# Nanobody Design Against a Bacterial DUF1326 Domain-Containing Protein

The target, a bacterial DUF1326 domain-containing protein: MTDPGWAMKGELVLSCNCTVFCPCVLSLGSHPPTEGYCQTWAGFRIDAGHFGEVDLSGLNLGLIMEIPGYMSRGNWTAGLFIDIRASVYAVKALTKIFTGKAGGTTSLLSILVGKFLGVEQVPITYETRDKTRIFQIPKIIDGAVTPIAGKDRDKDTVITNSEYWIAPEIIVARSDKSKMRAFGRNWNFAGRSAEICKLDWRGP

The starting nanobody, numbered sequentially rather than by an antibody scheme: QVQLVESGGGLVQPGRSLRLSCAASGYILRGSYVAWYRQAPGKQRELVASIFGEDLTKYADSVKGRFTISRDNGKNTVYLQMNSLKPEDTAVYYCNVGPGRYWGQGTQVTVSS

All structures and binding outcomes here are computed, and none has been checked by experiment.

## CDR3 and the framework-facing side

Design 1 makes the swaps Ser50→Phe/Gly100→Asp. In the starting binder, Ser50 of CDR2 grazes the target's Ile111, and Gly100 of CDR3 grazes its Gly104 and Ser107. Predicted affinity turns out far lower, and the starting sequence remains the parent. No reliable complex emerges. The ring may crowd the interface, or the charge may be poorly accommodated.

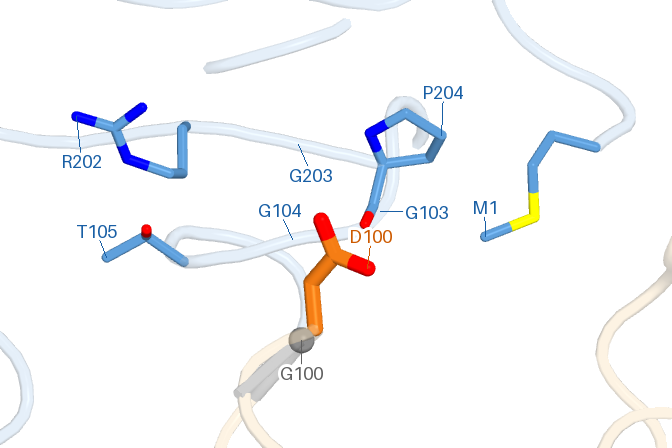
Gly100→Asp laid onto the parent's pose near target Gly104, Thr105 and Arg202, with the old side chain gray, the new one orange and target residues blue. Throughout, dashed lines are the polar contacts of just the one model drawn; a bond that most other predictions lack is treated as absent in the text.

Design 2 carries Tyr27→Phe/Gly98→Asn. Tyr27 of CDR1 only brushes target Glu163, and Gly98 of CDR3 has no lasting contact. This binder should bind more avidly, and it becomes the parent sequence.

Phe27 rests against Glu163, while Asn98 hydrogen-bonds to that residue's side chain and backbone. Binder Tyr33 gains a hydrogen bond to target Ser107, and framework Tyr37 gains one to the target's Gly104 backbone, although binder Gln44 and Lys58 lose contacts. An amide suits an acidic loop because it can donate to both carboxylate and carbonyl oxygens. That is a plausible source of the gain, though Phe27 may contribute.

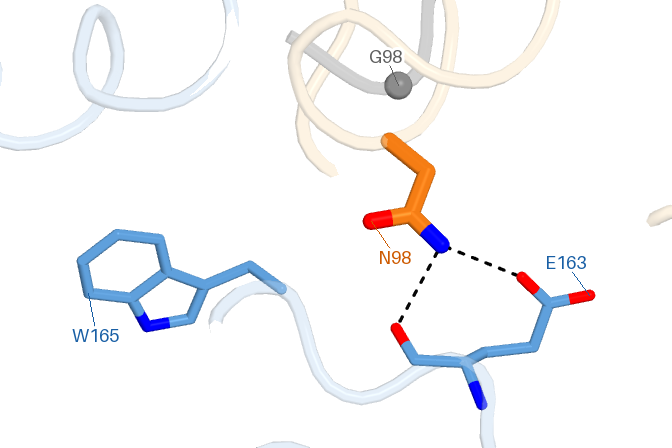
Gly98→Asn beside target Glu163 and Trp165.

## The binder's face along the Ser107–Leu112 helix

Design 3 is Tyr33→Arg/Ser50→Arg/Leu56→Pro. Tyr33 of CDR1 hydrogen-bonds to target Ser107 and lies against Leu108 and Ile111. Ser50 skims Ile111, and Leu56 of CDR2 leans on target Arg73 and Ile111. Introduce these swaps and you get a steep decline in predicted binding, so the parent stays. The complex cannot be modelled with confidence, perhaps because two positive charges now face a largely hydrophobic helix surface.

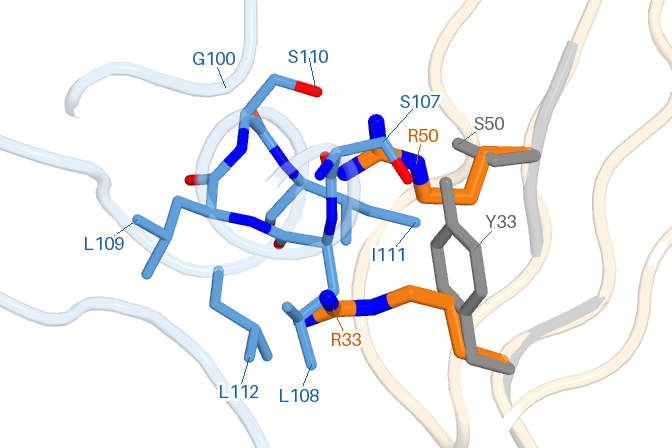
Tyr33→Arg/Ser50→Arg laid onto the parent's pose near target Ser107, Leu108 and Ile111.

Design 4 tries Ser32→Ala/Asp55→Asn, in CDR1 and CDR2 respectively. Neither original residue touches the target consistently. Computed affinity turns out higher, and both swaps pass into the parent sequence. The new residues make no steady contact either, so contacts do not explain the gain. Loop shape or the loss of a negative charge might matter.

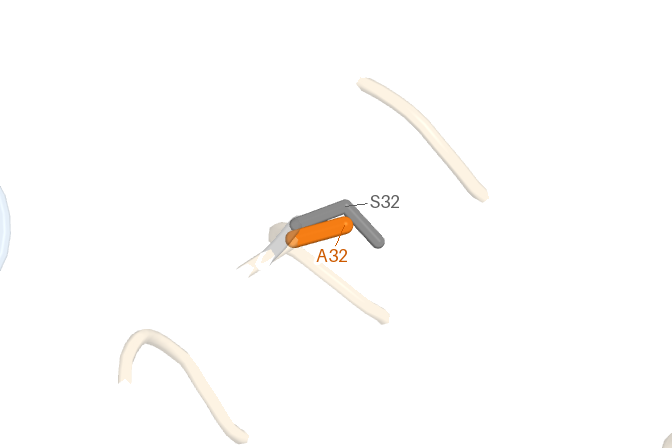
Ser32→Ala, with no target residue near enough to draw.

Design 5 combines Thr57→Tyr/Asn98→Ile. Thr57 of CDR2 lightly touches target Ile111, and Asn98 holds target Glu163 through hydrogen bonds. This binder is expected to bind far less avidly than the parent and is set aside. It has no dependable pose. Isoleucine's side chain cannot replace the amide's bonds, which is a likely cost, though the bulky Tyr57 could add to it.

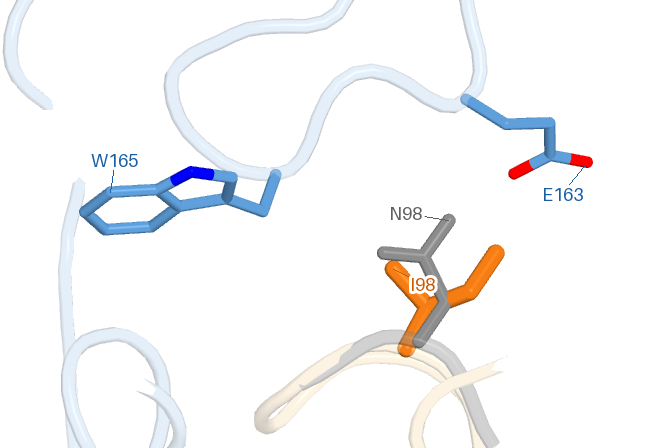
Asn98→Ile beside target Glu163 and Trp165.

Design 6 restores two starting residues with Asn55→Asp/Asn98→Gly. Asn55 has no regular partner, whereas Asn98 bonds to target Glu163. The result is a large drop in modelled binding, and the parent is kept.

Neither new residue engages the target. Binder Tyr33 and Tyr37 lose their hydrogen bonds to target Ser107 and Gly104, while binder Lys58 regains one to the target's Ser110 backbone. This largely reverses the contact changes of design 2, suggesting that Asn98 helps seat the whole binder.

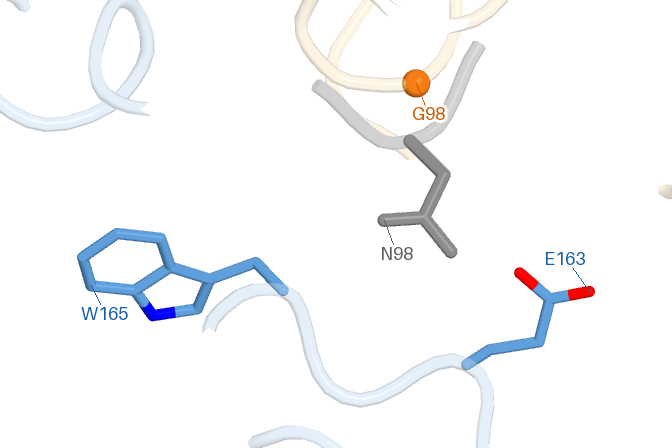
Asn98→Gly beside target Glu163 and Trp165.

Design 7 applies Ser50→Arg/Leu56→Pro. Ser50 sits at the edge of target Ile111, and Leu56 covers Ile111 and Arg73. Predicted affinity turns out far lower, leaving the parent in place. As in design 3, no trustworthy pose appears, so this pair is disruptive even with Tyr33 intact. Arginine may fit poorly beside Ile111, and proline both shortens the side chain and constrains the backbone.

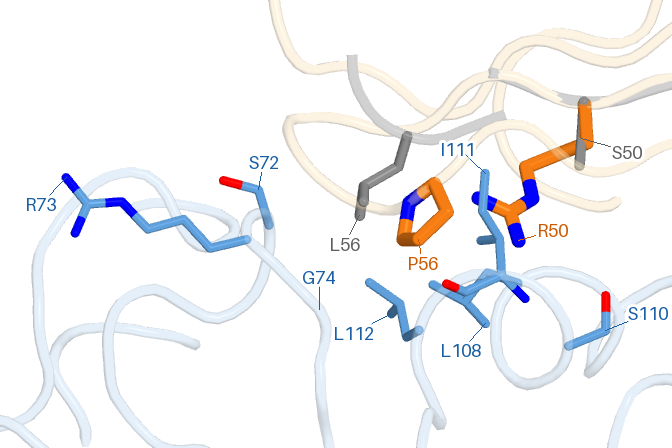
Ser50→Arg/Leu56→Pro laid onto the parent's pose near target Arg73, Ile111 and Leu112.

Design 8 makes Arg30→Gly/Tyr33→Phe/Gly53→Phe. Arg30 of CDR1 has no steady contact, Tyr33 bonds to target Ser107 and packs along its helix, and Gly53 of CDR2 grazes target Ser72. This binder should bind much less avidly and is not carried forward.

Phe33 keeps the packing but lacks the hydroxyl for the hydrogen bond. Phe53 settles against Ser72, binder Phe52 loses that contact, and the pose shifts, pulling binder Tyr37 off target Gly104 and Pro204. The new contacts that form evidently do not compensate. Both the missing hydroxyl and the bulk at 53 are plausible causes.

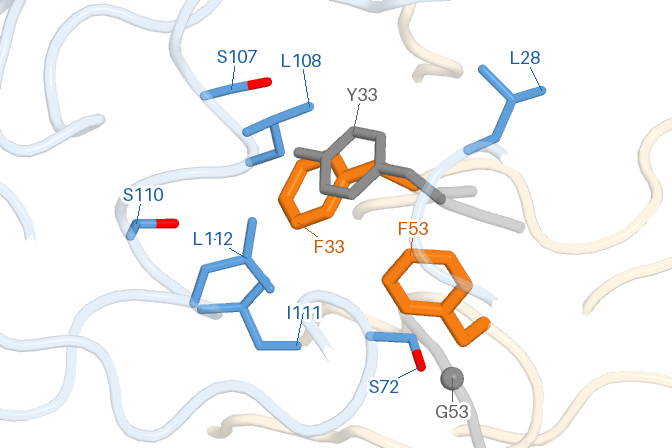
Tyr33→Phe/Gly53→Phe near target Ser72, Ser107, Leu108 and Ile111.

## Around the target's Glu163 and Gly104 loops

Design 9 pairs Gly53→Tyr/Arg101→Met. Gly53 lies just within reach of target Ser72. Arg101 of CDR3 forms a salt bridge with target Glu163 and hydrogen-bonds to the backbone of Ser162 and Tyr164. Introduce this pair and predicted binding falls sharply, so the parent stands. No convincing complex is found. Methionine offers length without the charge or hydrogen-bond donors of arginine, and a ring at 53 may again be too large.

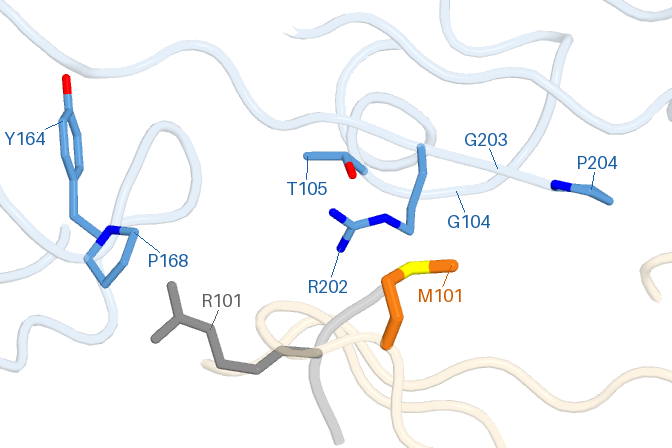
Arg101→Met with target Thr105, Tyr164, Pro168 and Arg202.

Design 10 carries Phe27→Tyr/Glu54→Arg/Gly100→Ser. In this parent, Phe27 only brushes target Glu163, Glu54 of CDR2 has no lasting contact, and Gly100 grazes target Gly104. Modelled affinity turns out higher, and this becomes the parent sequence.

Tyr27 packs against Glu163 and Ser100 against Gly104, while Arg54 finds no steady partner. Serine may fill a small gap without crowding it, but the gain cannot be assigned to any one swap.

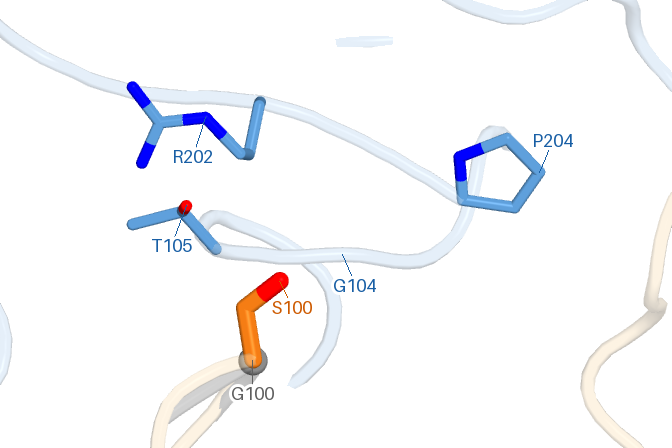
Gly100→Ser beside target Gly104, Thr105, Arg202 and Pro204.

Design 11 is Phe52→Tyr/Leu56→Gly/Tyr102→Trp. Phe52 of CDR2 nestles against target Ser72, Ile111 and Leu112, and Leu56 against Arg73 and Ile111. Tyr102 of CDR3 packs and hydrogen-bonds with target Glu163. This binder is predicted to bind far less avidly than the parent, which is retained. Its placement is uncertain. Glycine removes hydrophobic cover and tryptophan removes a hydroxyl, so two separate patches probably weaken together.

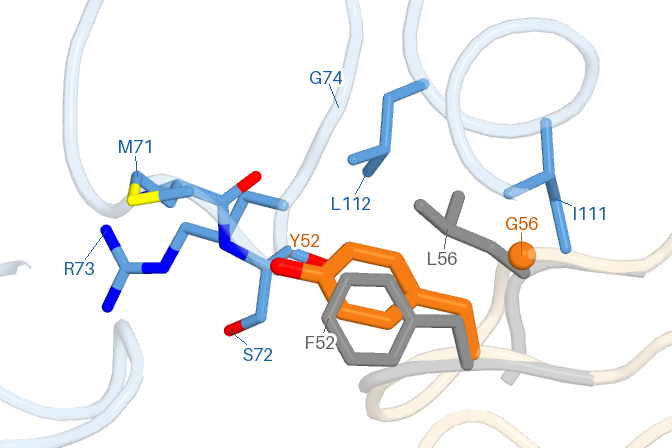
Phe52→Tyr/Leu56→Gly laid onto the parent's pose near target Ser72, Arg73, Ile111 and Leu112.

Design 12 tries Tyr27→Asp/Ser50→Arg. Tyr27 rests on target Glu163, and Ser50 skims target Ile111. These swaps bring a large decline in computed binding, and neither is kept. The binder adopts a different pose, with Arg50 against Ile111 and Asp27 out of contact. Aspartate may be repelled by Glu163, and arginine may be too long for the original arrangement.

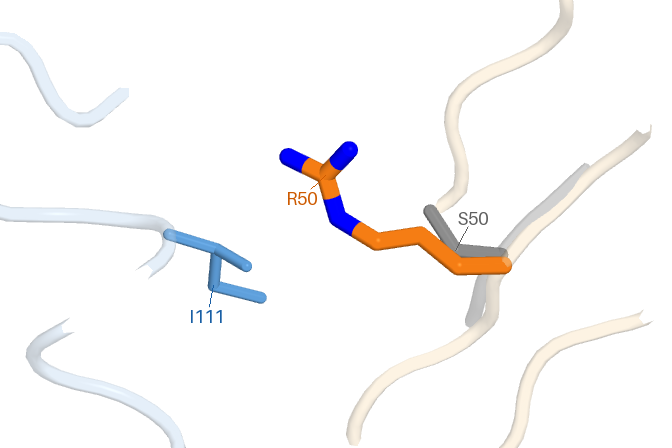
Ser50→Arg beside target Ile111, with the old binder laid onto the new pose.

Design 13 alters CDR3 with Asn98→Gly/Ser100→Glu. Asn98 bonds to target Glu163, and Ser100 sits against target Gly104. Predicted affinity turns out far lower, so the parent is unchanged. No pose can be trusted. Glycine again gives up the amide's bonds, and glutamate adds bulk and charge where a small neutral residue fitted.

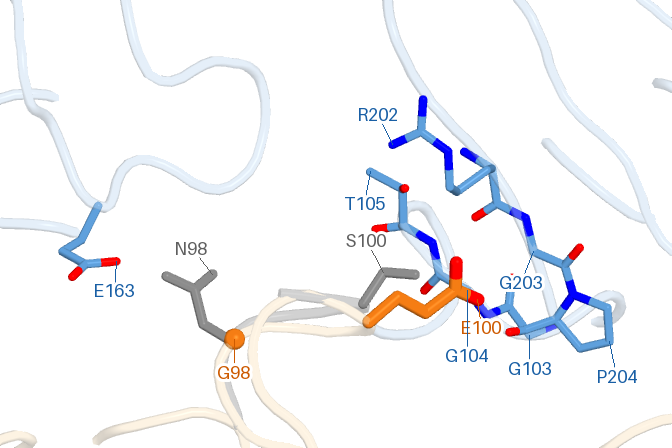
Asn98→Gly/Ser100→Glu laid onto the parent's pose near target Gly104, Glu163 and Arg202.

Design 14 makes Thr57→Val/Ser100→Tyr. Thr57 lightly touches target Ile111, and Ser100 contacts target Gly104. This binder should bind less avidly and does not replace the parent.

Val57 makes the same light contact. Tyr100 reaches beyond Gly104 to target Arg202 and Gly203, but binder Tyr27 comes off Glu163. The larger ring may nudge the binder, so a wider reach at one position can cost contact at another.

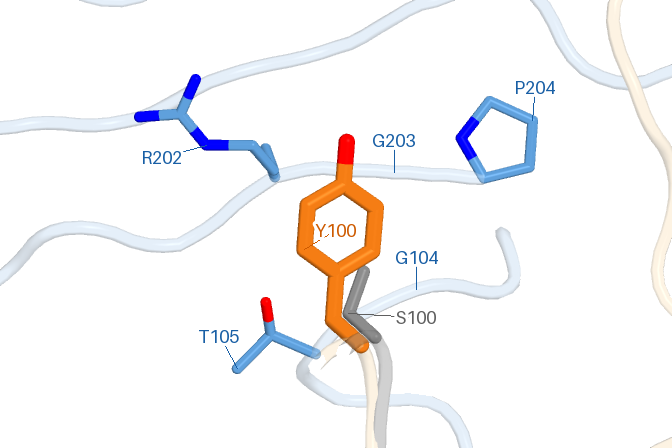
Ser100→Tyr with target Gly104, Arg202 and Gly203.

Design 15 combines Tyr27→Arg/Phe52→Tyr/Ser100→Leu. On the target, Tyr27 meets Glu163, Phe52 meets Ser72, Ile111 and Leu112, and Ser100 meets Gly104. Introduce these and you get a decline in predicted binding, so the parent stays.

Tyr52 keeps the same neighbors, and Leu100 extends to target Thr105 and Arg202. Despite its charge, Arg27 does not engage Glu163. Binder Asn98 and Arg101 also lose their hydrogen bonds and salt bridge, respectively, to that glutamate. This loosened grip probably explains the decline, although the swap responsible is not isolated.

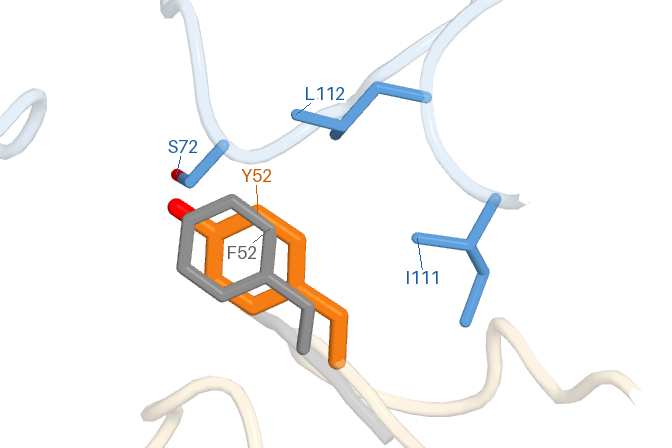
Phe52→Tyr against target Ser72, Ile111 and Leu112.

Design 16 carries Tyr27→Arg/Ile51→Trp/Asn98→Tyr. Tyr27 and Asn98 both engage target Glu163, and Ile51 of CDR2 grazes target Ile111. Computed affinity turns out far lower, and the parent is retained.

Arg27 again has no steady partner, and Trp51 still only grazes Ile111. Tyr98 abandons Glu163 for target Gly103, Gly104 and Ser107. The pose shifts, and binder Tyr33 and Tyr37 lose their bonds to Ser107 and Gly104. The new packing appears to be a poor exchange for that polar network.

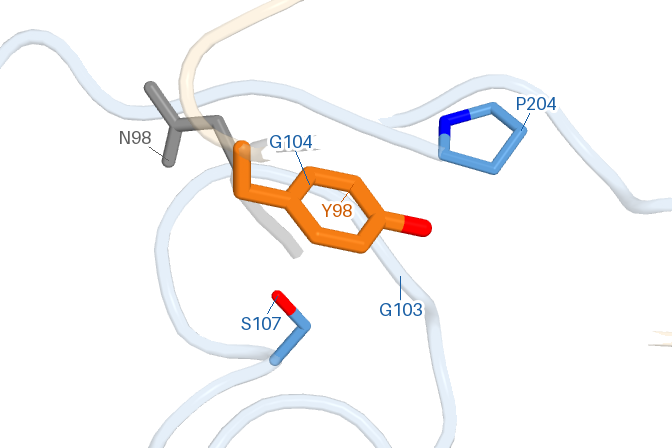
Asn98→Tyr near target Gly103, Gly104 and Ser107, with the old binder laid onto the new pose.

## The interface as a whole

The best sequence overall is design 10: QVQLVESGGGLVQPGRSLRLSCAASGYILRGAYVAWYRQAPGKQRELVASIFGRNLTKYADSVKGRFTISRDNGKNTVYLQMNSLKPEDTAVYYCNVNPSRYWGQGTQVTVSS

It differs from the start by Ser32→Ala/Glu54→Arg/Asp55→Asn/Gly98→Asn/Gly100→Ser, with position 27 back at tyrosine. Its interface is confidently modelled, and its predicted binding is far better than that of the start.

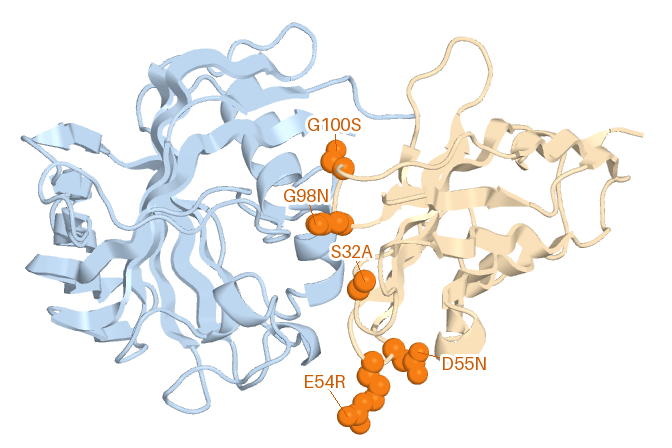
The final complex, with the target pale blue, the binder pale orange and the side chains that differ from the start as orange spheres.

Because every design changes several residues, preferences at single positions are inferences. Around target Glu163, the predictions favor hydrogen-bond donors: the binder's Asn98 amide, Arg101 guanidinium and Tyr102 hydroxyl, with an aromatic ring at 27 alongside. Every design that replaces Asn98 does much worse.

Along the target's Ser107–Leu112 helix, they favor hydrophobic cover from binder Phe52, Leu56 and Pro99, with Tyr33 supplying both a ring and a bond to Ser107. Beside target Gly104, they favor a small neutral residue such as Ser100, while framework Tyr37 and Arg45 hold the target backbone at Gly104 and Pro204. Binder Ala32, Arg54 and Asn55 accompany gains that their contacts do not explain.

The predictions disfavor large side chains at binder positions 50, 53 and 100, acidic residues at 100, charged residues at 27, proline or glycine at 56, and extra packing that comes at the expense of the bonds to target Glu163.